User: The target is a cupredoxin-like protein from Gammaproteobacteria: MSTRMIRIFAFAAACVAVAAQADELPAYKLTVTDAGFEPSTLEVTAGQRFRLDVTNASKAPIEFESKPLKKEKIIAAGASTTLEFQALKPGGYKFVNEFRETEKAGQGEIVAH

The starting binder is a nanobody: QVQLVETGGGLVQPGGSLRLSCTASGFISKYPYATWYRQAPGKQRELVAVIRTKSGKSNYTDSVRGRFTISRDNTKNMVYLQMNSLKPEDTAVYYCNVGDPDSWGQGTQVTVSS

In silico complex, binder last:
């Protein structure tokens, strides 16, 4: 095997590395069931941008809403969406399912530290 | 089970408007929300808009925000979708729902084409 074939393989590995860089934002998962948010308290790293992958595993549409984070998204039953957030200062940031906002099951919090 | 009948679809040029109606066989006010969904050929059904039946507070998916308006009339048991600035991407069968995932009408076809 010649050195030039190794370089061609290294070029393909560089393309894979570029794809890996495109997914550098830390990703957190949030699942909504009929019982509520899982987890109900989501811990994130302060000072760093992040993604939140929200899956609605309940049987009803939901509205993810966080007034302190200025996020609002409707999500059909069985659907998923990805929300992006700017870096947060340390602290607690409440969110709700707007259709169940008075119930504990419809309440949650992002805690940055 | 509530029965739902959607009307008001049709063929319209890009930039045009349509108003969809949904007639429910029972009181929509007993459900906390009403919705419009759409399904394009070969695609999964997607949520378009939601309205809370008591307050009238509404929300939309990003692709229709500012162009579509959901409303309801609790006394007539009607849900509406005003569609303005229609695009070819809005072509689909439109369905309403009142929170029962097993109760669907026939839908109404909306076709946006030049």

Where does it sit on the target?

Reply: It covers a site of strands and loops that is partly hydrophobic and partly acidic. Binder Y33 in CDR1, L47 in the framework and V50 in CDR2 together cover target P61, I74, A76 and F99. Also in CDR2, R52 and K57 form salt bridges with target E98, R52 reaches target E101 as well, and N59 hydrogen-bonds to target E63 and E72. Framework D62 pairs with target K73.

Numbering is sequential along each chain and follows no antibody scheme. All structures and shifts in binding here are computed predictions, unconfirmed by experiment.

User: With that design as the baseline, what does R52N do?

Reply: It is predicted to be neutral, so the baseline keeps R52. Asparagine still rests against target F99 but gives up arginine's salt bridges with target E98 and E101. This suggests that those charge pairs add little from this position, as often happens with salt bridges exposed to water.

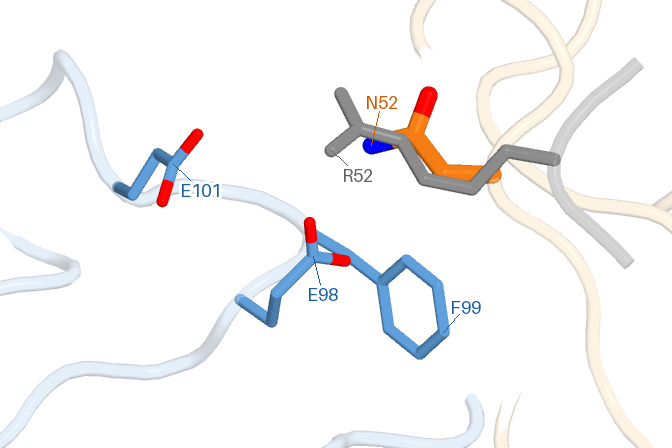
R52N with target E98, F99 and E101, showing the old side chain in gray, the new one in orange and target residues in blue. In every panel, a dashed line is a polar contact in that particular model; the text follows the consensus of the predictions, so the two can differ.

User: What about A34L with N59K?

Reply: Predicted affinity rises, and this candidate becomes the baseline. Binder position 34 has no lasting target contact in either form. At 59, asparagine's hydrogen bonds to target E63 and E72 give way to lysine's salt bridges with target E63 and E98, and its packing moves from target I74 toward F99.

The binder also shifts. V50 trades target I74 for P61, while K57 gains contact with target F99 and a hydrogen bond to the E98 backbone. The bridges from binder R52 to target E98 and binder D62 to target K73 disappear. A long, positive side chain plausibly suits this acidic patch, though the effects of the two changes cannot be separated.

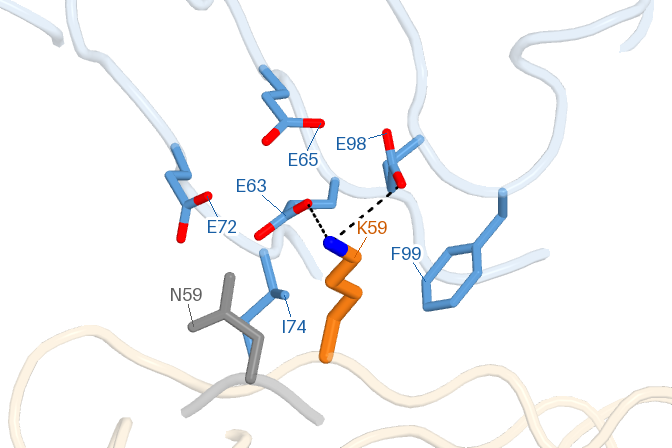
N59K with target E63, E65, E72, I74, E98 and F99.

User: How does Y33V with K59R fare?

Reply: The pair is predicted to diminish binding sharply and is dropped. In the baseline, Y33 lies against target A60 and P61 and hydrogen-bonds to the backbone of the target's own K59, while binder K59 bridges target E63 and E98. The candidate has no reliable placement, so its contacts are unknown. Valine may be too small to replace the ring, or arginine's broad tip may fit poorly despite keeping the charge.

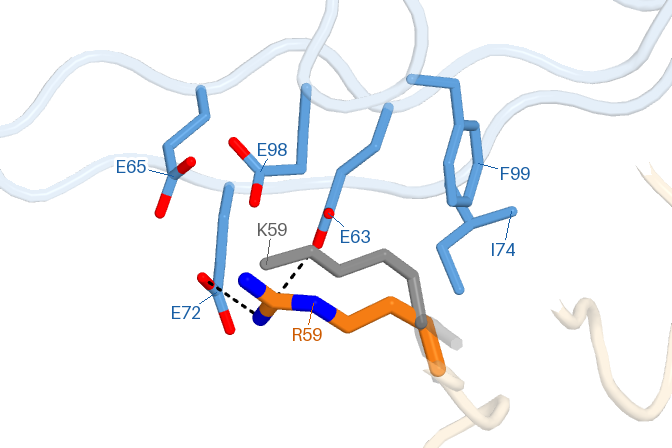
K59R with target E63, E65, E72, I74, E98 and F99.

User: And K57Y?

Reply: Predicted affinity falls steeply, so K57 stays. This lysine pairs with target E98 and E101, hydrogen-bonds to the E98 backbone and leans on F99. With tyrosine, no dependable complex emerges. A rigid, uncharged ring probably cannot stand in for a flexible cation beside these glutamates.

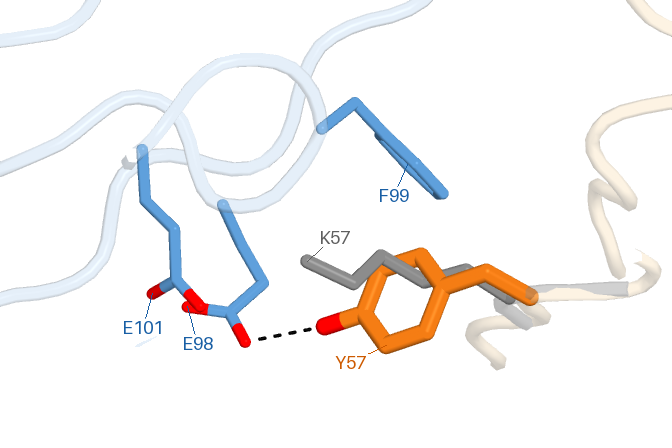
K57Y with target E98, F99 and E101.

User: What happens with K30S and K54G?

Reply: Together they are predicted to boost binding, and both enter the baseline. Neither position, in CDR1 and CDR2 respectively, touches the target consistently before or after. Binder R52, however, gains a hydrogen bond to the backbone of target F99. Glycine might let CDR2 settle differently, but either change could be responsible.

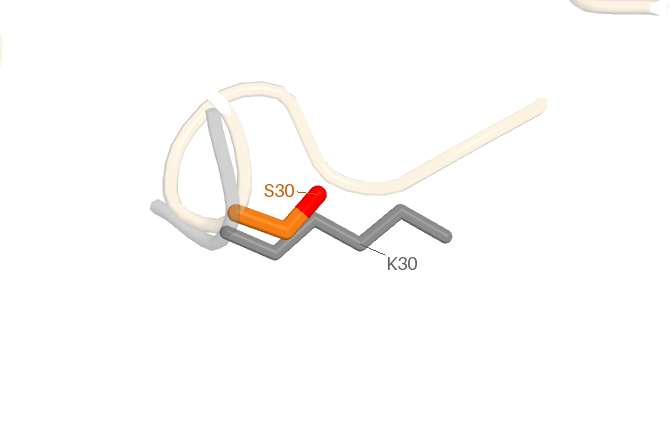
K30S, with no target residue close enough to draw.

User: What about Y33V with T35A?

Reply: This candidate is predicted to be strongly deleterious and is set aside. Baseline Y33 spans target A60, P61 and F99, while nearby T35 only grazes P61. Once both are shortened, the binder cannot be placed with confidence. Losing the ring's broad surface is a plausible cause, although Y33V is not isolated here.

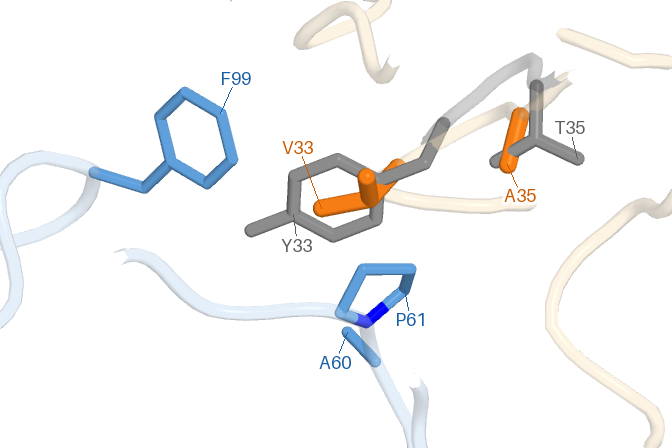
Y33V and T35A with target A60, P61 and F99.

User: And Y33I with V50I?

Reply: Predicted affinity falls a long way, leaving the baseline unchanged. I33 keeps tyrosine's contact with target F99 but loses A60 and P61. I50 retains valine's contacts with target P61 and F99 and adds I74.

The polar contacts also rearrange. Binder R52 gains bonds to target E98, binder K59 switches from target E98 to E65, and binder K57 loses target E101 and the E98 backbone. Hydrophobic character alone seems insufficient at these positions, so shape probably matters too.

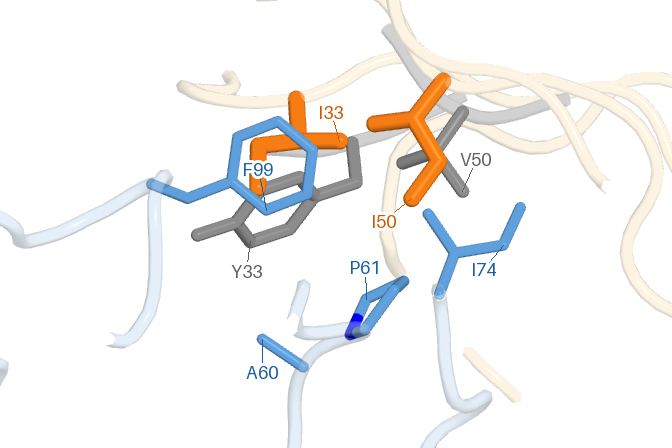
V50I and Y33I with target A60, P61, I74 and F99.

User: What do T35S and V50G do?

Reply: They are predicted to diminish binding severely, and neither is kept. Baseline V50 sits against target P61 and F99, and T35 brushes P61. The candidate's position on the target is uncertain. Glycine removes the side chain altogether, which could leave a hydrophobic gap or loosen CDR2, and serine may contribute as well.

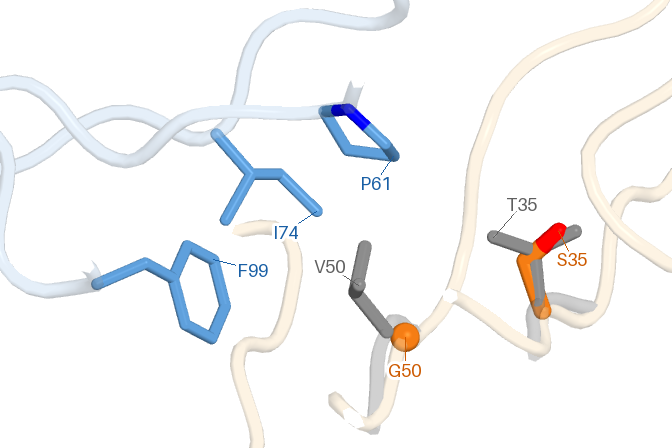
V50G and T35S with target P61, I74 and F99, the candidate laid onto the earlier design's pose.

User: How about K59N with G99D?

Reply: Predicted affinity falls sharply, so the baseline stands. Binder position 99, in CDR3, makes no stable target contact either way. N59 surrenders lysine's salt bridges with target E63 and E98 and resumes hydrogen bonding to target E63 and E72.

Other starting features return, including the bridge from binder D62 to target K73, while binder R52 and K57 lose their hydrogen bonds to the backbones of target F99 and E98, respectively. This fits the idea that K59 supports the shifted arrangement, though adding aspartate to a binder facing an acidic site may also carry a cost.

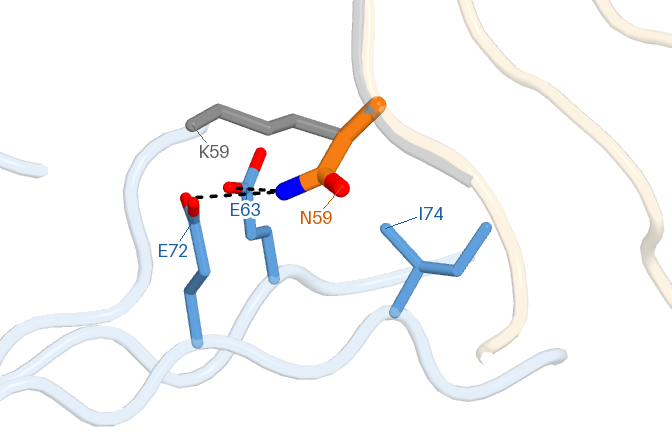
K59N with target E63, E72 and I74, the old binder laid onto the new pose.

User: What does R52K do?

Reply: It is predicted to be beneficial and joins the baseline. Like arginine, lysine rests on target F99 and hydrogen-bonds to its backbone. The new contact is elsewhere, a salt bridge from binder K59 to target E65. The slimmer side chain may help CDR2 fit while retaining its reach, which the shorter asparagine lacks.

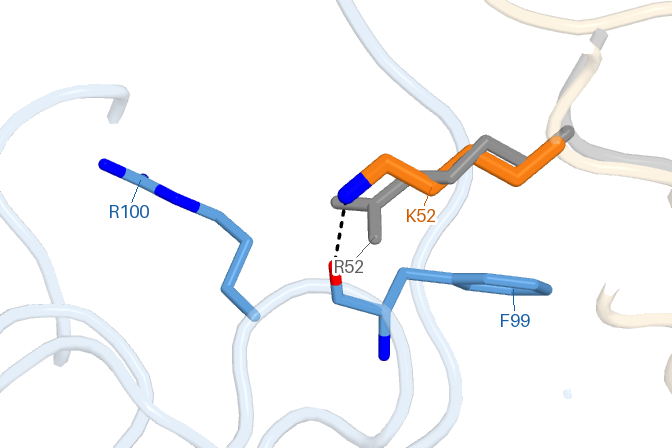
R52K with target F99 and R100.

User: And K57H?

Reply: This change is predicted to diminish binding, so it is not carried forward. Histidine touches target E98 and F99 and hydrogen-bonds to E98, but lacks lysine's backbone bond and its bridges to target E98 and E101. Binder K59 exchanges target E98 for E72, and binder L47 picks up target I75. Being shorter and mostly uncharged, histidine appears to be only a partial substitute.

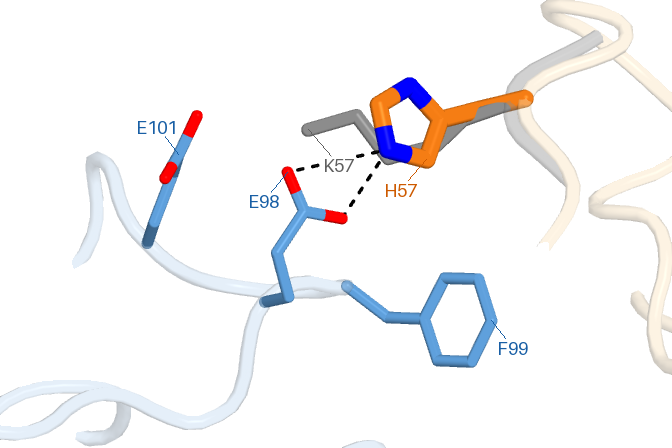
K57H with target E98, F99 and E101.

User: What about Y33G with V50Y?

Reply: The combination is predicted to be highly deleterious and is discarded. Baseline Y33 and V50 both meet target P61 and F99, whereas the candidate yields no trustworthy arrangement. An aromatic ring apparently cannot simply move between these positions. Glycine may leave a hole at 33, while tyrosine may crowd the space at 50.

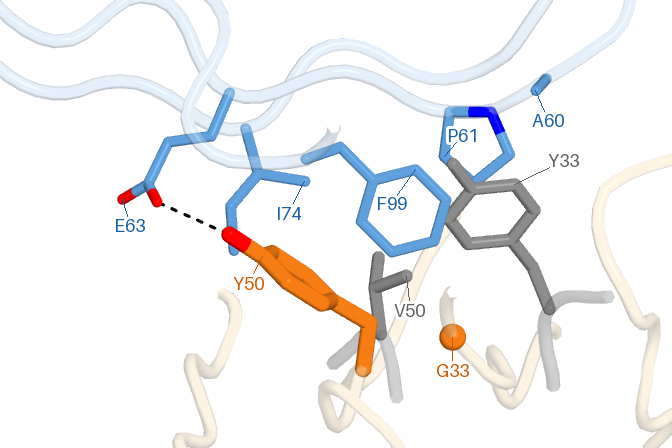
V50Y and Y33G with target A60, P61, E63, I74 and F99.

User: How does P32K with K57H fare?

Reply: Predicted affinity falls heavily, and the baseline holds. Binder position 32 has no persistent target contact as either residue. H57 offers only hydrogen bonding to target E98, without lysine's salt bridges or its contact with target F99. The loss exceeds that of K57H alone, hinting that P32K adds a cost in this setting.

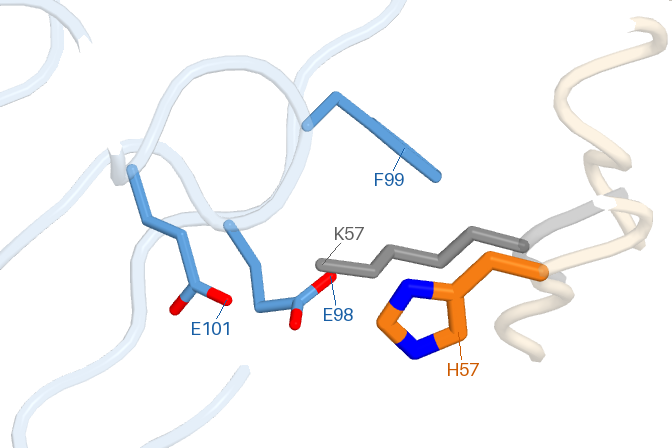
K57H with target E98, F99 and E101.

User: What about K52L with S58T?

Reply: These changes are predicted to diminish binding greatly, so both are dropped. Leucine still touches target F99, but its side chain cannot donate lysine's hydrogen bond to the backbone. Binder position 58 makes no regular target contact in either form. Binder K59 loses target E65, and Y33 leaves target F99 while gaining a hydrogen bond to the backbone of target K59. Either change could drive the loss.

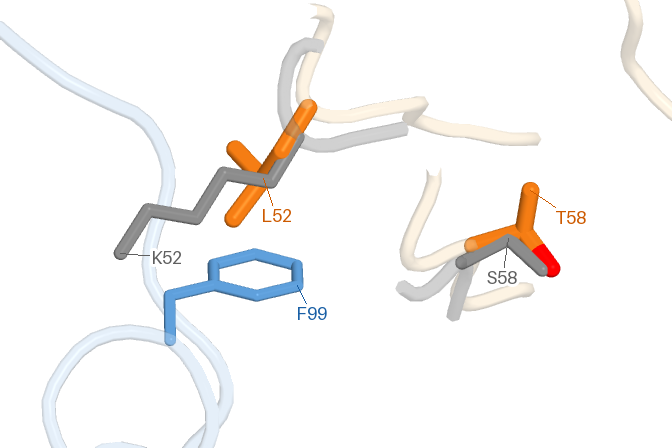
K52L and S58T with target F99.

User: And D102E?

Reply: Predicted affinity is essentially unchanged, and the baseline keeps D102. Neither residue at this CDR3 position engages the target steadily, so a slightly longer side chain with the same charge presumably has little to disturb.

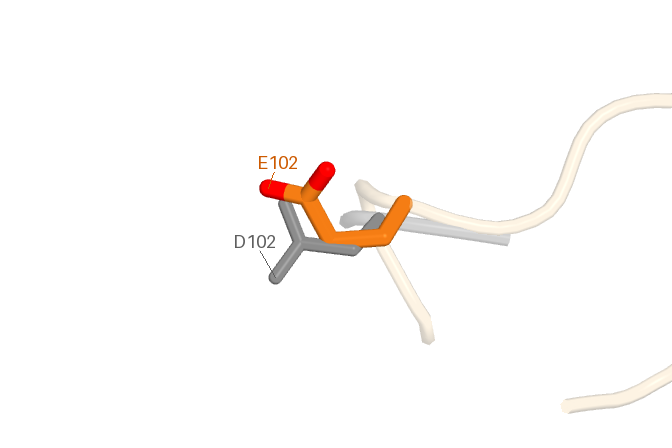
D102E, with no target residue close enough to draw.

User: What does S58T do alone?

Reply: It is predicted to be strongly deleterious, so S58 remains. Neither serine nor threonine holds a target contact, and the contacts do not explain the result. One possibility is that threonine's branched side chain strains the segment carrying binder K57 and K59. It also means that the loss from K52L with S58T cannot be pinned on leucine.

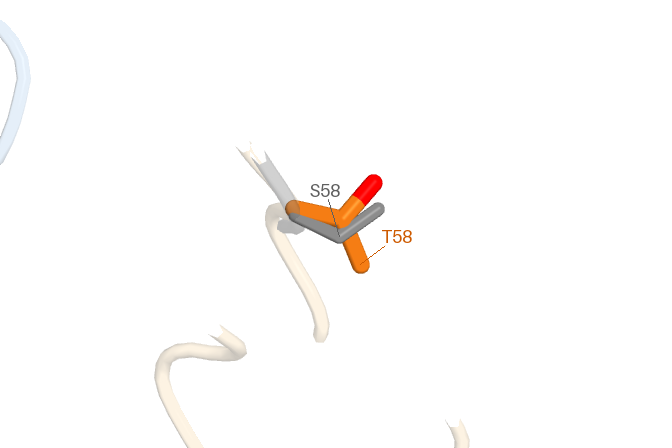
S58T, the old binder laid onto the new pose, with no target residue close enough to draw.

User: And P32K alone?

Reply: This change is predicted to be neutral and is not adopted. Binder position 32 still has no lasting target contact. Binder K59 loses its bridge to target E98, suggesting that this particular pairing is dispensable when the rest of the interface holds.

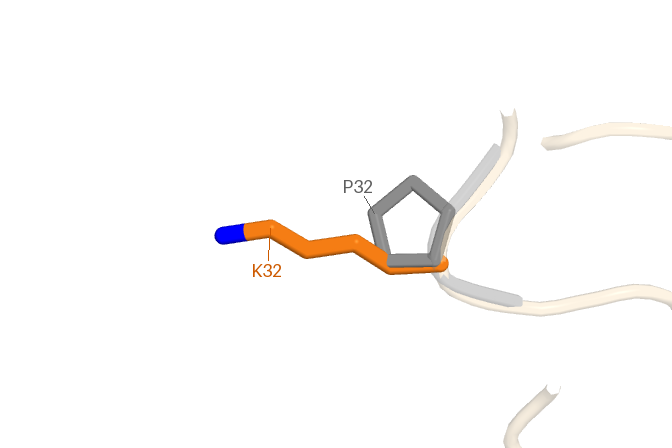
P32K, with no target residue close enough to draw.

User: What happens with K52L and K57H?

Reply: Predicted affinity falls far below the baseline, which keeps both lysines. L52 stays against target F99 without the backbone hydrogen bond, and H57 is reduced to hydrogen bonding with target E98. Binder K59 again loses target E65. Since K57H alone costs less, leucine probably adds harm, perhaps by removing a polar group beside the target loop.

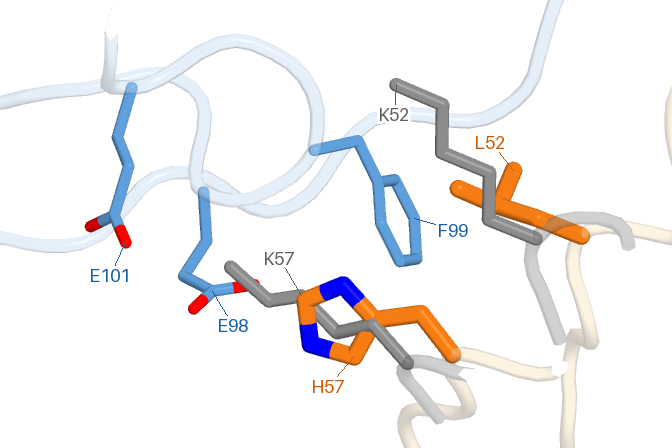
K57H and K52L with target E98, F99 and E101.

User: How about K57H with S58T?

Reply: The pair is predicted to diminish binding drastically and is not kept. Baseline K57 engages target E98, F99 and E101, with S58 making no steady contact, but the candidate finds no convincing placement. That agrees with the predicted cost of each change alone.

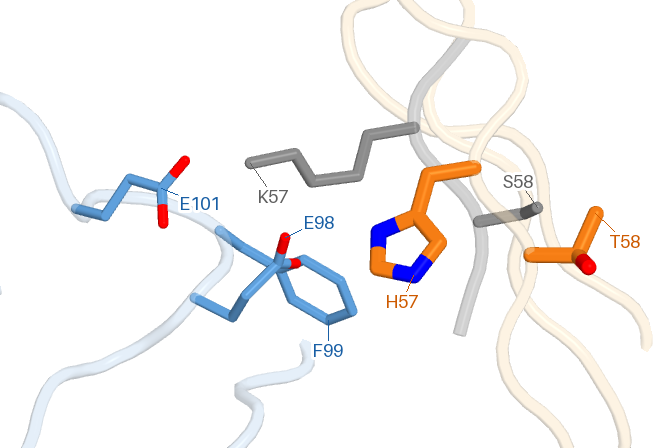
K57H and S58T with target E98, F99 and E101.

User: Which design comes out best overall?

Reply: It carries K30S, A34L, R52K, K54G and N59K: QVQLVETGGGLVQPGGSLRLSCTASGFISSYPYLTWYRQAPGKQRELVAVIKTGSGKSKYTDSVRGRFTISRDNTKNMVYLQMNSLKPEDTAVYYCNVGDPDSWGQGTQVTVSS

Its predicted affinity is far above that of the start, and its interface is modelled with confidence.

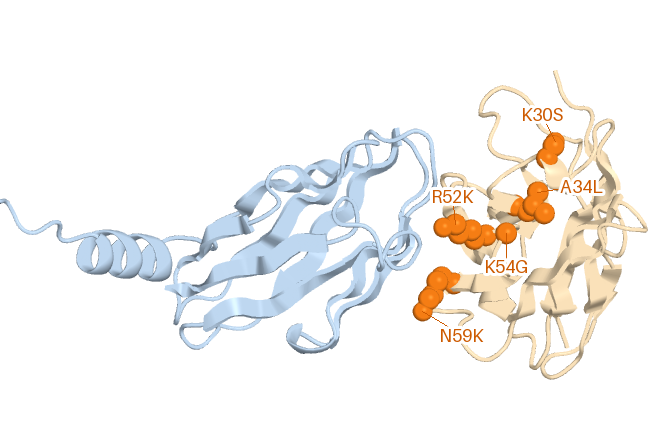
The whole final complex, with the target pale blue, the binder pale orange and side chains that differ from the start as orange spheres.

User: What does this target want from a binder?

Reply: The predictions favor hydrophobic packing around target P61 and F99, bordered by flexible, positive side chains. Binder Y33 supplies a broad ring and V50 a compact aliphatic group. Every candidate replacing either has much weaker predicted binding, though each carries more than one change.

Lysine is favored at binder positions 52, 57 and 59, where it can both lie against target F99 and make polar contacts. K52 reaches the F99 backbone, K57 pairs with target E98 and E101, and K59 with target E63, E65 and E98. The framework adds untested support, with Y37, L47 and T61 covering target I74 and A76, and R65 pairing with target E72.

The predictions argue against shrinking Y33, resizing V50, or putting tyrosine or histidine at 57. They also favor keeping serine at 58, where even an added methyl group is costly despite the lack of a steady target contact.